# Side-Chain Recognition Between a Nanobody and a KTSC Domain-Containing Protein

The target, a KTSC domain-containing protein: MKMKTQVVKKDYIVGCLFFMKKMRGEMMERTEVSSSNIESIGYDESKKILEIEFKRGDVYQYKDVPDNIFQNLLRASSHGKYFNVHIKDKYPTIKIN

The starting nanobody, numbered sequentially along the chain: QVQLVEYGGGSVQAGGYLRLSCVASGSTDRLNIMGWYRQAPGKERELVASILGATSTKYADSVKGRFTISRDNAKNTVYLQMNSLKPEDTAVYYCAAREFYPSGETYWGQGTQVTVSS

Here is the predicted structure of the unmutated complex.
């Protein structure tokens, strides 16, 4: 697969690998989701770090988030409601922007 | 291992509708993303629609407003409702699935033929 542009692409399957600020290596890849409050979600399984970009533009990292919590966030019928109930104020949190 | 099987292909007149389904079996608990691609003879395989989780969707511009992807995670099944079909929708339609993580493997079904006659 050839290296693609840093622009978010419209395909979750094939294009999931090709965007964001990957040139620095320290930025987490995030994937757009359909939510009134959340723009995109990323997760580093090895470090247990969940990264959420909100529609307002803020980006937060949540530390020590287990994989099952992340999986349930993806499966939730409302990403925002799941976040508020199970993630917000439950994990060490930093704003990274 | 994951196996994907497509159902619902067939022939229909222009303006008609079809509903495709794709059933996933095997190690399916981390299949975060599922979708539909299509390939017409002599053309490259192209995205039709994809869905992350149960609600986050993306569509090719050529099908927006006509096609709807949906997913039943309890049944490990993804659907494609195809309305207002056109002859240019004629293709083999493939189900695809993968994990969220970049290292995840992408799985493909064998495909189902959709033929739309004028």
């Amino acid at each position: 697969m050839k290296m693609k542009t840093q622009v978010v692409k419209k395909d979750y399957i094939v294009g999931c690998l090709f965007f964001m600020k990957k040139m620095r290596g320290e930025m987490m890849e995030r994937t757009e989701v359909s939510s009134s409050n959340i723009e995109s979600i990323g997760y580093d399984e090895s470090k247990k770090i969940l990264e959420i970009e909100f529609k307002r533009g803020d980006v937060y990292q949540y530390k020590d988030v287990p994989d099952n919590i992340f999986q349930n966030l993806l499966r939730a019928s409302s990403h925002g409601k799941y976040f508020n109930v199970h993630i917000k104020d439950k994990y060490p949190t930093i704003k990274i922007n | 291992q994951v196996q994907l099987v497509e159902y619902g292909g067939g022939s229909v007149q222009a303006g008609g509708y079809l509903r495709l389904s794709c059933v996933a079996s095997g190690s399916t608990d981390r299949l975060n993303i599922m979708g539909w691609y299509r390939q017409a003879p002599g053309k490259e395989r192209e995205l039709v629609a994809s869905i992350l989780g149960a609600t986050s969707t993306k569509y090719a511009d050529s099908v927006k407003g006509r096609f709807t992807i949906s997913r039943d995670n309890a049944k490990n099944t993804v659907y494609l409702q195809m309305n207002s079909l056109k002859p240019e929708d004629t293709a083999v339609y493939y189900c695809a699935a993968r994990e969220f993580y970049p290292s995840g493997e992408t799985y493909w079904g064998q495909g189902t033929q959709v033929t739309v006659s004028s």

All structures and binding outcomes described here were computed predictions, and none was measured.

## Round 1: S50R, K58E and P102H

In the binder's CDR2, S50 rested against target Y12, while K58 touched target D11 and Y12 and formed a salt bridge with target E32. P102, in CDR3, grazed target E29. Replacing them with arginine, glutamate and histidine was predicted to weaken binding, and the variant had no reliable placement. K58E probably turned an attraction into a repulsion, though the other replacements may have contributed.

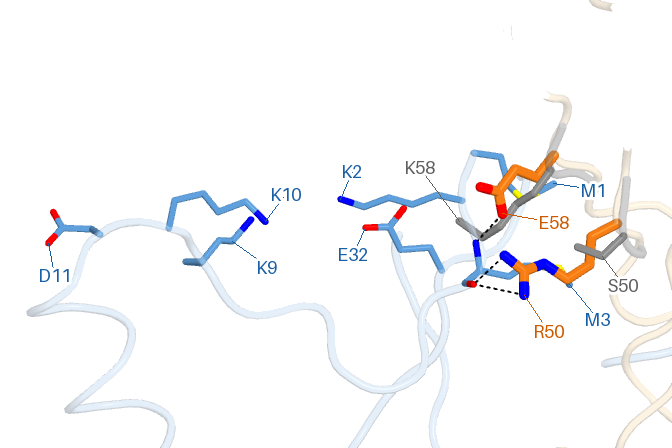
K58E and S50R near target D11 and E32, with old side chains gray, new ones orange and target residues blue. Here and below, any dashes link polar atoms that lie close in one sampled model; the text goes by what most predictions agree on, which may be fewer bonds.

## Round 2: L52V, R98L and Y101I

The binder's L52 (CDR2) lay against target Y12, T31 and L74, and its R98 (CDR3) against target I13. Binder Y101 covered target Y43, E45 and F70 and hydrogen-bonded to D67 and Q71. The variant came out behind the starting design in the prediction, with its position uncertain. Valine has less reach than leucine, and the other new side chains cannot hydrogen-bond, so several explanations were possible.

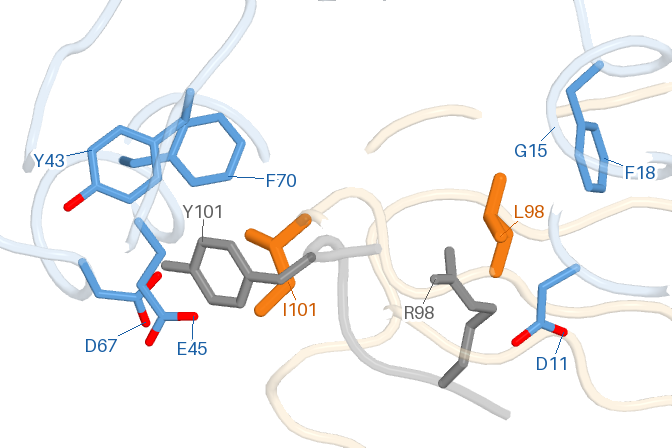
Y101I and R98L with target D11, Y43, E45, D67 and F70.

## Round 3: F100A

The ring of binder F100, in CDR3, sat among target T31, G42, F70 and L74, between a loop, a strand and a helix. Cutting it back to alanine was predicted to be severely damaging. No dependable complex emerged, probably because a methyl group could not fill this largely nonpolar site.

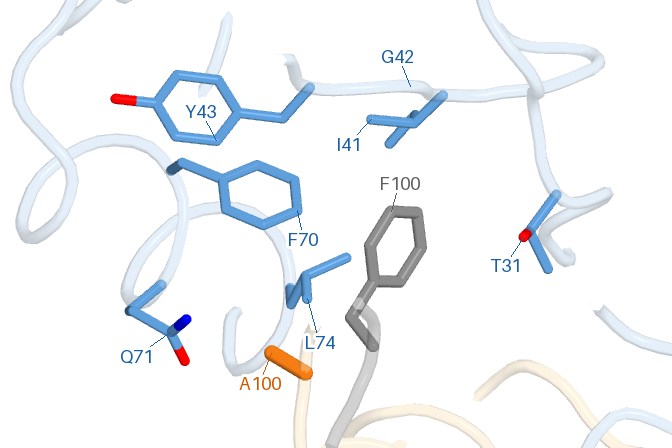
F100A, overlaid on the earlier design's pose, with target T31, G42, F70 and L74.

## Round 4: A54L, T55V and P102Q

In the binder's CDR2, A54 only brushed target L74 and R75, and T55 touched target S77. Binder P102 made glancing contact with target E29. Together, the replacements came out ahead in the prediction, and this variant became the current lead.

L54 now lay against target R75, and V55 reached H79 as well as S77. Q102 found no stable partner, and binder F100 lost touch with target G42. Added nonpolar contact from CDR2 was a plausible cause, although no single replacement could be credited.

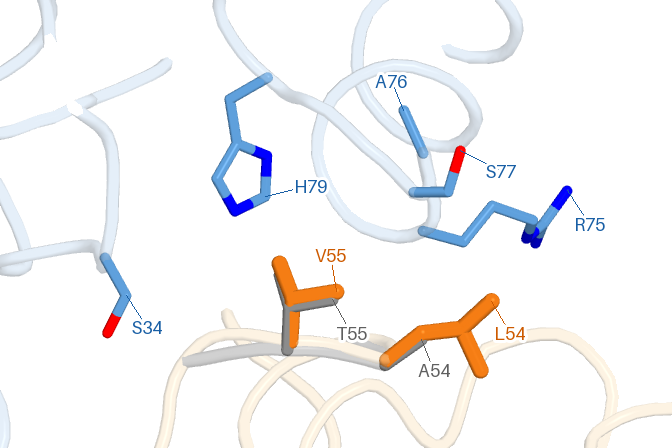
T55V and A54L beside target R75, S77 and H79.

## Round 5: F100A

In the current lead, binder F100 still touched target T31, F70 and L74. With alanine there, the design fell far behind in the prediction and lacked a convincing binding mode. The new CDR2 contacts apparently could not compensate for the ring.

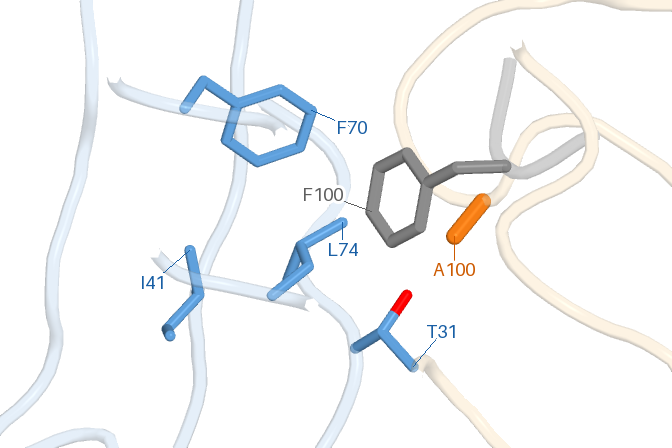
F100A with target T31, I41, F70 and L74.

## Round 6: L54F

Binder L54 leaned on R75, in a target helix. Phenylalanine in its place was predicted to weaken binding. The ring still touched R75, but binder Y37 lost its hydrogen bond to target D11, and binder L47 and K58 lost contact with target D11 and K10, respectively. Aromatic rings often pair well with arginine, but this rigid one may have altered how the rest of the nanobody sat.

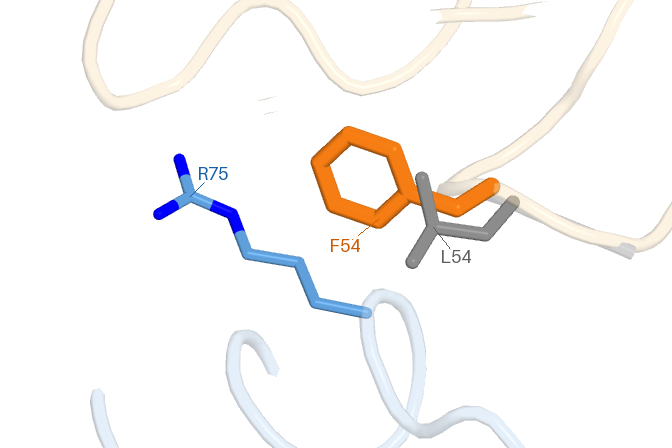
L54F next to target R75.

## Round 7: S50T, L52D and A97P

Binder S50 touched target Y12 and hydrogen-bonded to its backbone, binder L52 lay against target Y12 and L74, and A97, at the base of CDR3, grazed target I13. The combined replacements were predicted to be highly damaging, leaving the orientation unresolved. Aspartate would bring a charge between hydrophobic neighbors, and proline could distort the backbone leading into CDR3.

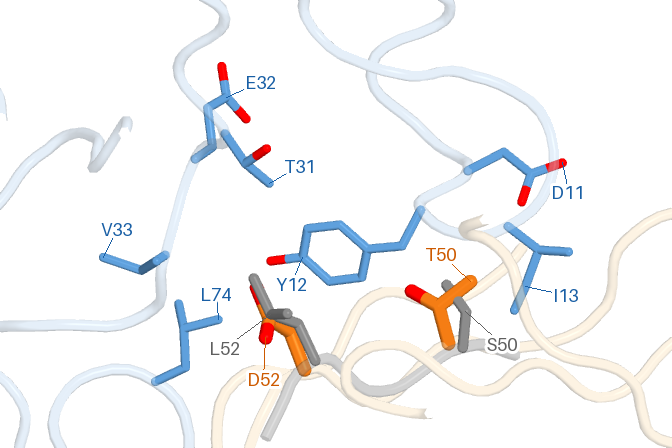
L52D and S50T, overlaid on the earlier design's pose, with target Y12, I13 and L74.

## Round 8: F100Q

Glutamine replaced binder F100, the partner of target T31, F70 and L74. Predicted binding weakened sharply, and no trustworthy arrangement was found. Glutamine retains much of the length but offers a polar amide, which suggested that the site needed nonpolar surface as well as volume.

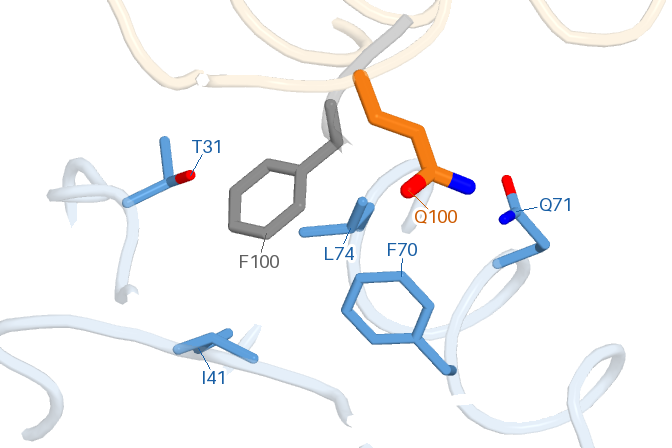
F100Q among target T31, F70, Q71 and L74.

## Round 9: I33R

The binder's I33, in CDR1, nestled against target Y12 and I13. Arginine here came out far behind the current lead in the prediction. The complex was poorly defined, perhaps because a long, charged side chain could not reproduce isoleucine's compact hydrophobic fit.

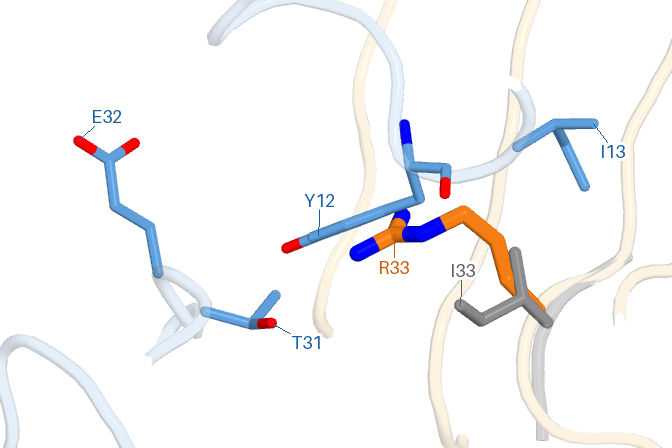
I33R, overlaid on the earlier design's pose, near target Y12 and I13.

## Round 10: L52K, S56Y and F100W

Binder L52 contacted target Y12 and L74, and binder F100 contacted target T31, F70 and L74. S56, in CDR2, touched target Y12 and V33 and hydrogen-bonded to H79 and the backbone of S34. Changing all three was predicted to weaken binding greatly, and the nanobody could not be placed with confidence. A new charge and larger rings may have overloaded the site, but tryptophan's own effect remained unknown.

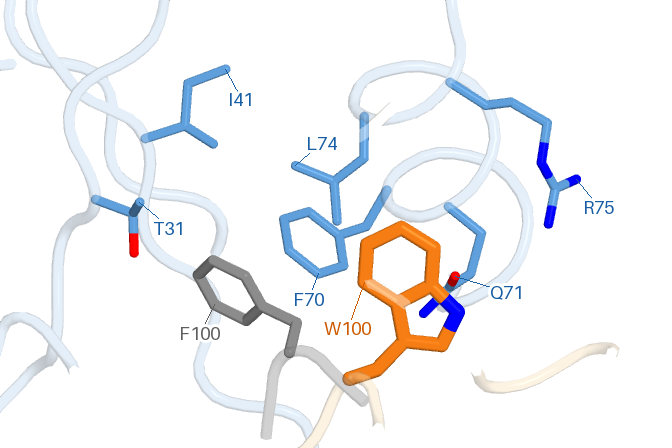
F100W, overlaid on the earlier design's pose, with target T31, F70 and L74.

## Round 11: Y101R

In the binder's CDR3, Y101 lay across target Y43, E45 and F70 and hydrogen-bonded to D67. Arginine was predicted to be advantageous, and the replacement joined the current lead.

R101 gave up the tyrosine's contacts and formed a salt bridge with target E45. With D67 also nearby, this acidic patch seemed to suit a positive charge better than a ring. The uncharged isoleucine of round 2 could have offered no such pairing.

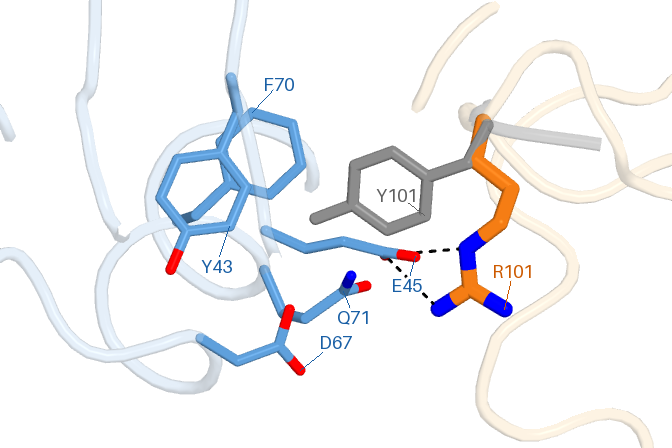
Y101R with target Y43, E45, D67 and F70.

## Round 12: R98I

Binder R98 rested on target I13 and hydrogen-bonded to its backbone. Isoleucine at this position left the design far behind in the prediction, with no credible docking. Like the leucine of round 2, it lacked arginine's reach and hydrogen-bond donors, which probably mattered more than matching a hydrophobic neighbor.

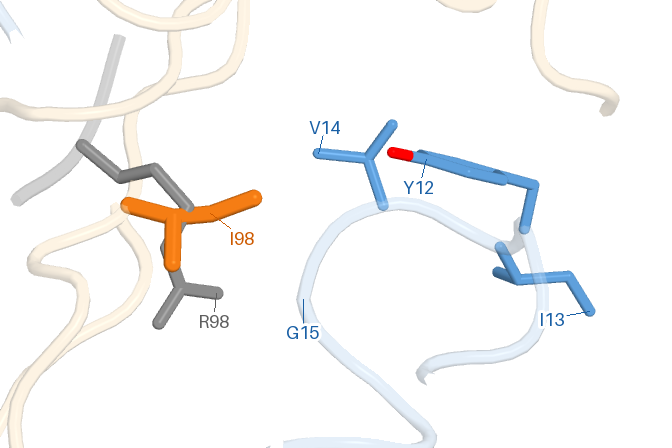
R98I beside target Y12, I13, V14 and G15.

## Round 13: R30M, I33S and V55R

In the binder's CDR1, R30 formed a salt bridge with target D67, and I33 touched target Y12 and I13. Binder V55 met target S77 and H79. The set was predicted to be very damaging and gave no clear binding mode. Methionine removed a charge, serine removed nonpolar surface and arginine added bulk, so the cause could not be narrowed down.

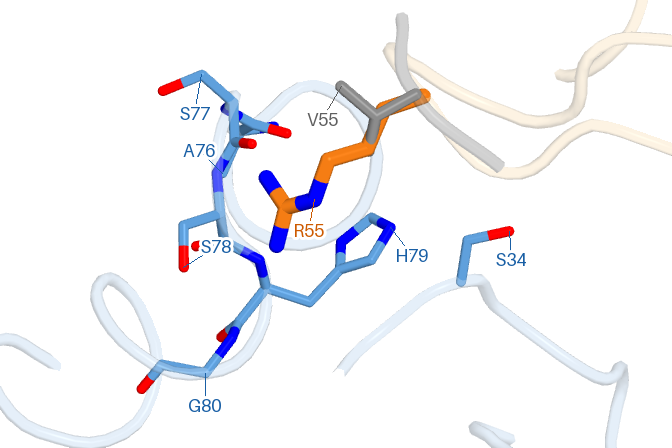
V55R, overlaid on the earlier design's pose, near target S77 and H79.

## Round 14: N32A, V55D and F100V

Binder N32, in CDR1, hydrogen-bonded to target Q71 and touched L74. Binder V55 lay against target S77 and H79, and binder F100 against target T31, F70 and L74. In the prediction, the variant came out far behind, and its placement was doubtful. Losing the ring could have sufficed, though the missing amide and added negative charge may also have cost something.

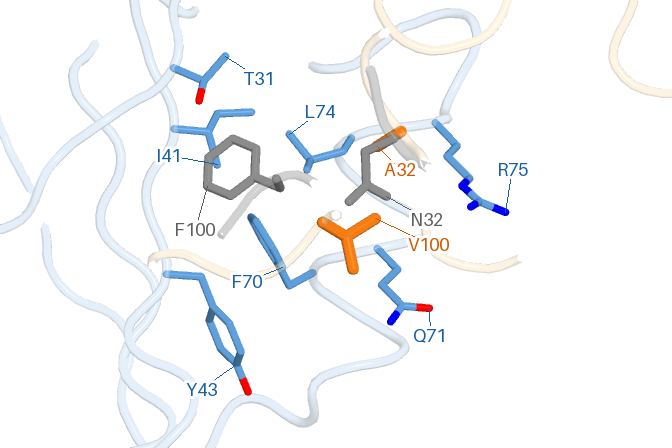
F100V and N32A with target T31, F70, Q71 and L74.

## Round 15: L52F, S56G and F100L

Binder L52 and F100 shared target L74, while binder S56 hydrogen-bonded to target H79 and the S34 backbone. Swapping the leucine and phenylalanine while reducing the serine to glycine was predicted to weaken binding substantially. No reliable complex resulted. The swap kept both positions hydrophobic, so altered shape, the lost hydroxyl or a looser CDR2 may have been responsible.

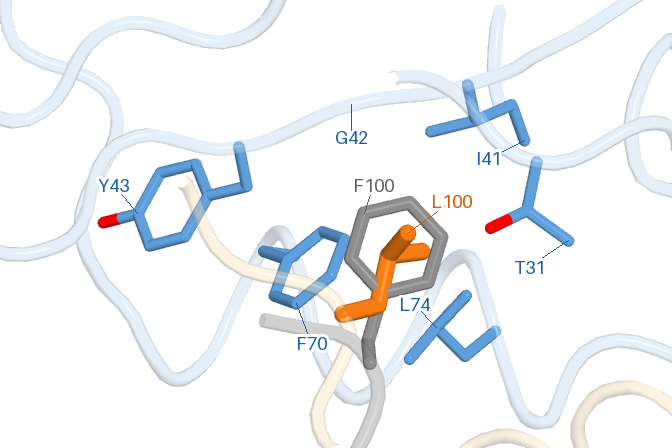
F100L among target T31, G42, F70 and L74.

## Round 16: R30K, N32E and L52E

Binder R30 paired with target D67, binder N32 engaged target Q71 and L74, and binder L52 touched target Y12 and L74. These replacements were predicted to be strongly damaging, and the binding geometry became uncertain. Lysine preserved the positive charge, so the glutamates beside hydrophobic L74 were the likelier cause, though neither was tested alone.

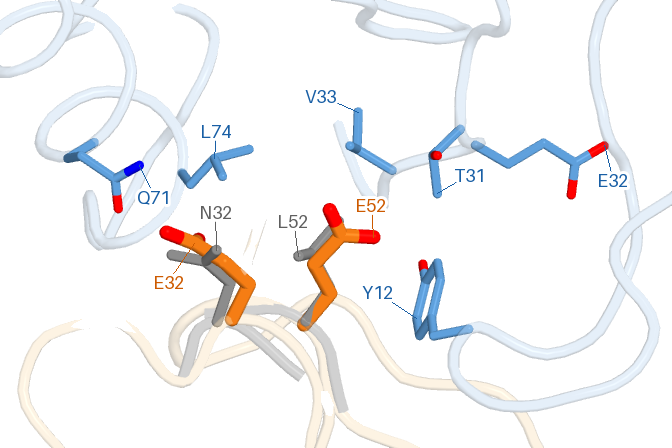
L52E and N32E, overlaid on the earlier design's pose, with target Y12, Q71 and L74.

## Round 17: I33T

Threonine, branched like isoleucine but smaller and more polar, replaced binder I33 against target Y12 and I13. The design came out far behind in the prediction, without a settled position. Taken with round 9, this suggested that the site needed a full hydrophobic side chain and that branching alone was insufficient.

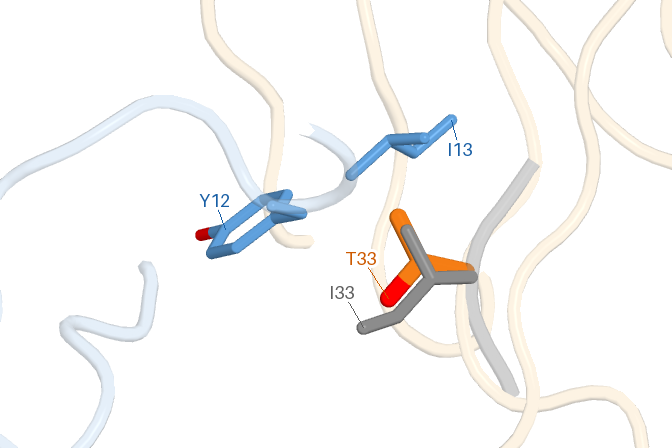
I33T, overlaid on the earlier design's pose, beside target Y12 and I13.

## Round 18: D29Y

The binder's D29, in CDR1, made only marginal contact with target R75. Tyrosine was predicted to strengthen binding and was carried into the current lead.

Y29 lay against target Q71 and R75, and its backbone hydrogen-bonded to R75, as that of D29 had in the starting design. Aspartate had formed no salt bridge despite the nearby arginine. A broad ring resting along the helix probably made better use of the position.

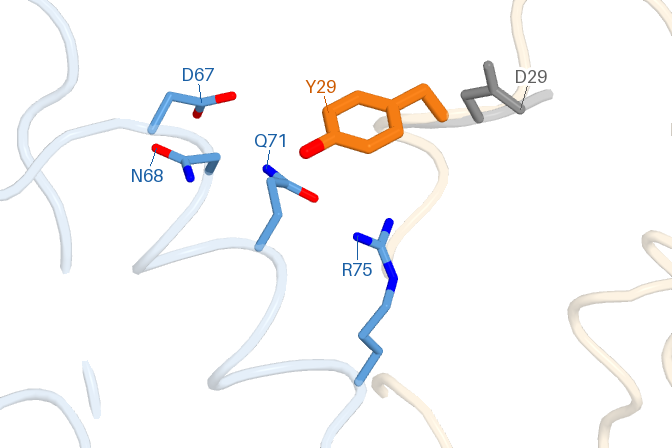
D29Y with target D67, N68, Q71 and R75.

## Round 19: F100A

In the current lead, binder F100 contacted target T31, G42, F70 and L74. Alanine was again predicted to weaken binding severely. The nanobody shifted, and A100 only skimmed target T31, F70 and L74. Binder L52 gained contact with target T31 and binder S56 with target S34, but these apparently did not make up for the vacated site.

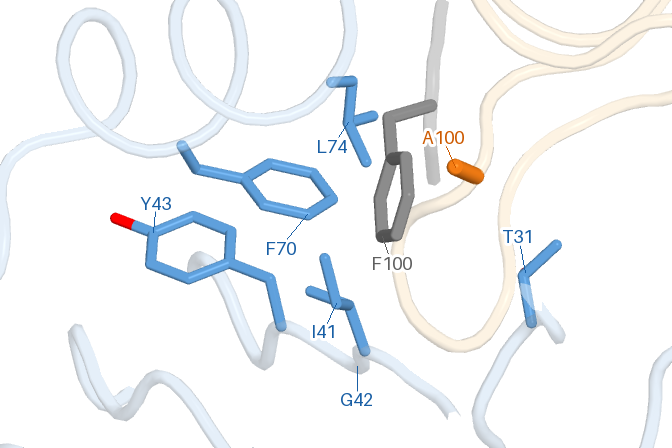
F100A with target T31, G42, F70 and L74.

## What the target wants from a binder

The best design came from round 18 and carried D29Y, A54L, T55V, Y101R and P102Q. It came out far ahead of the start in the prediction, with a moderately confident interface.

Its sequence: QVQLVEYGGGSVQAGGYLRLSCVASGSTYRLNIMGWYRQAPGKERELVASILGLVSTKYADSVKGRFTISRDNAKNTVYLQMNSLKPEDTAVYYCAAREFRQSGETYWGQGTQVTVSS

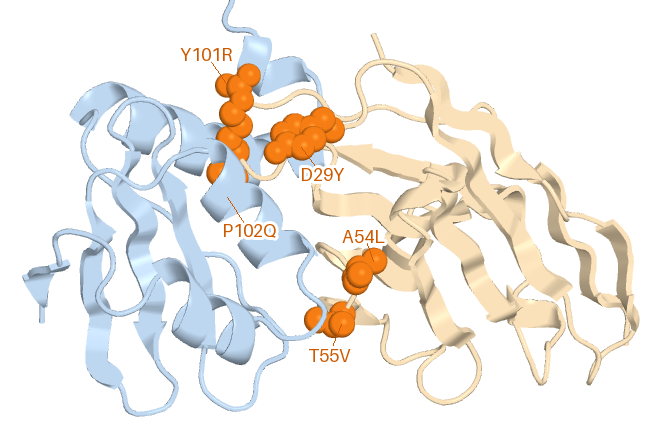
The final complex, with the target pale blue, the binder pale orange and side chains that differ from the start as orange spheres.

The predictions favored an interface built around the helical target residues from D67 to R75, anchored by binder F100 against target T31, G42, F70 and L74. In the binder's CDR1, they favored an aromatic Y29 against target Q71 and R75, alongside a positive R30 for target D67 and the amide of N32 for target Q71. In CDR2, the best design used aliphatic L52, L54 and V55 against target L74, R75 and S77/H79, respectively, with a small, hydrogen-bonding S56 for target S34 and H79. Binder Q102 touched target E29. Evidence for R30, N32, L52, V55, S56 and Q102 came only from contacts and combined replacements.

Single replacements also favored hydrophobic I33 and arginine at binder positions 98 and 101. These residues had earlier met target Y12/I13, I13 and E45, respectively, but those contacts were not evident in the final model, so their structural roles were less certain.

The predictions argued against small or polar substitutes for binder F100, polar or charged ones for I33, an aliphatic one for R98 and phenylalanine at position 54. Less directly, they disfavored a charge at binder position 52. Predicted gains came from building out lightly engaged positions and matching charge at an acidic patch while leaving the hydrophobic anchors intact.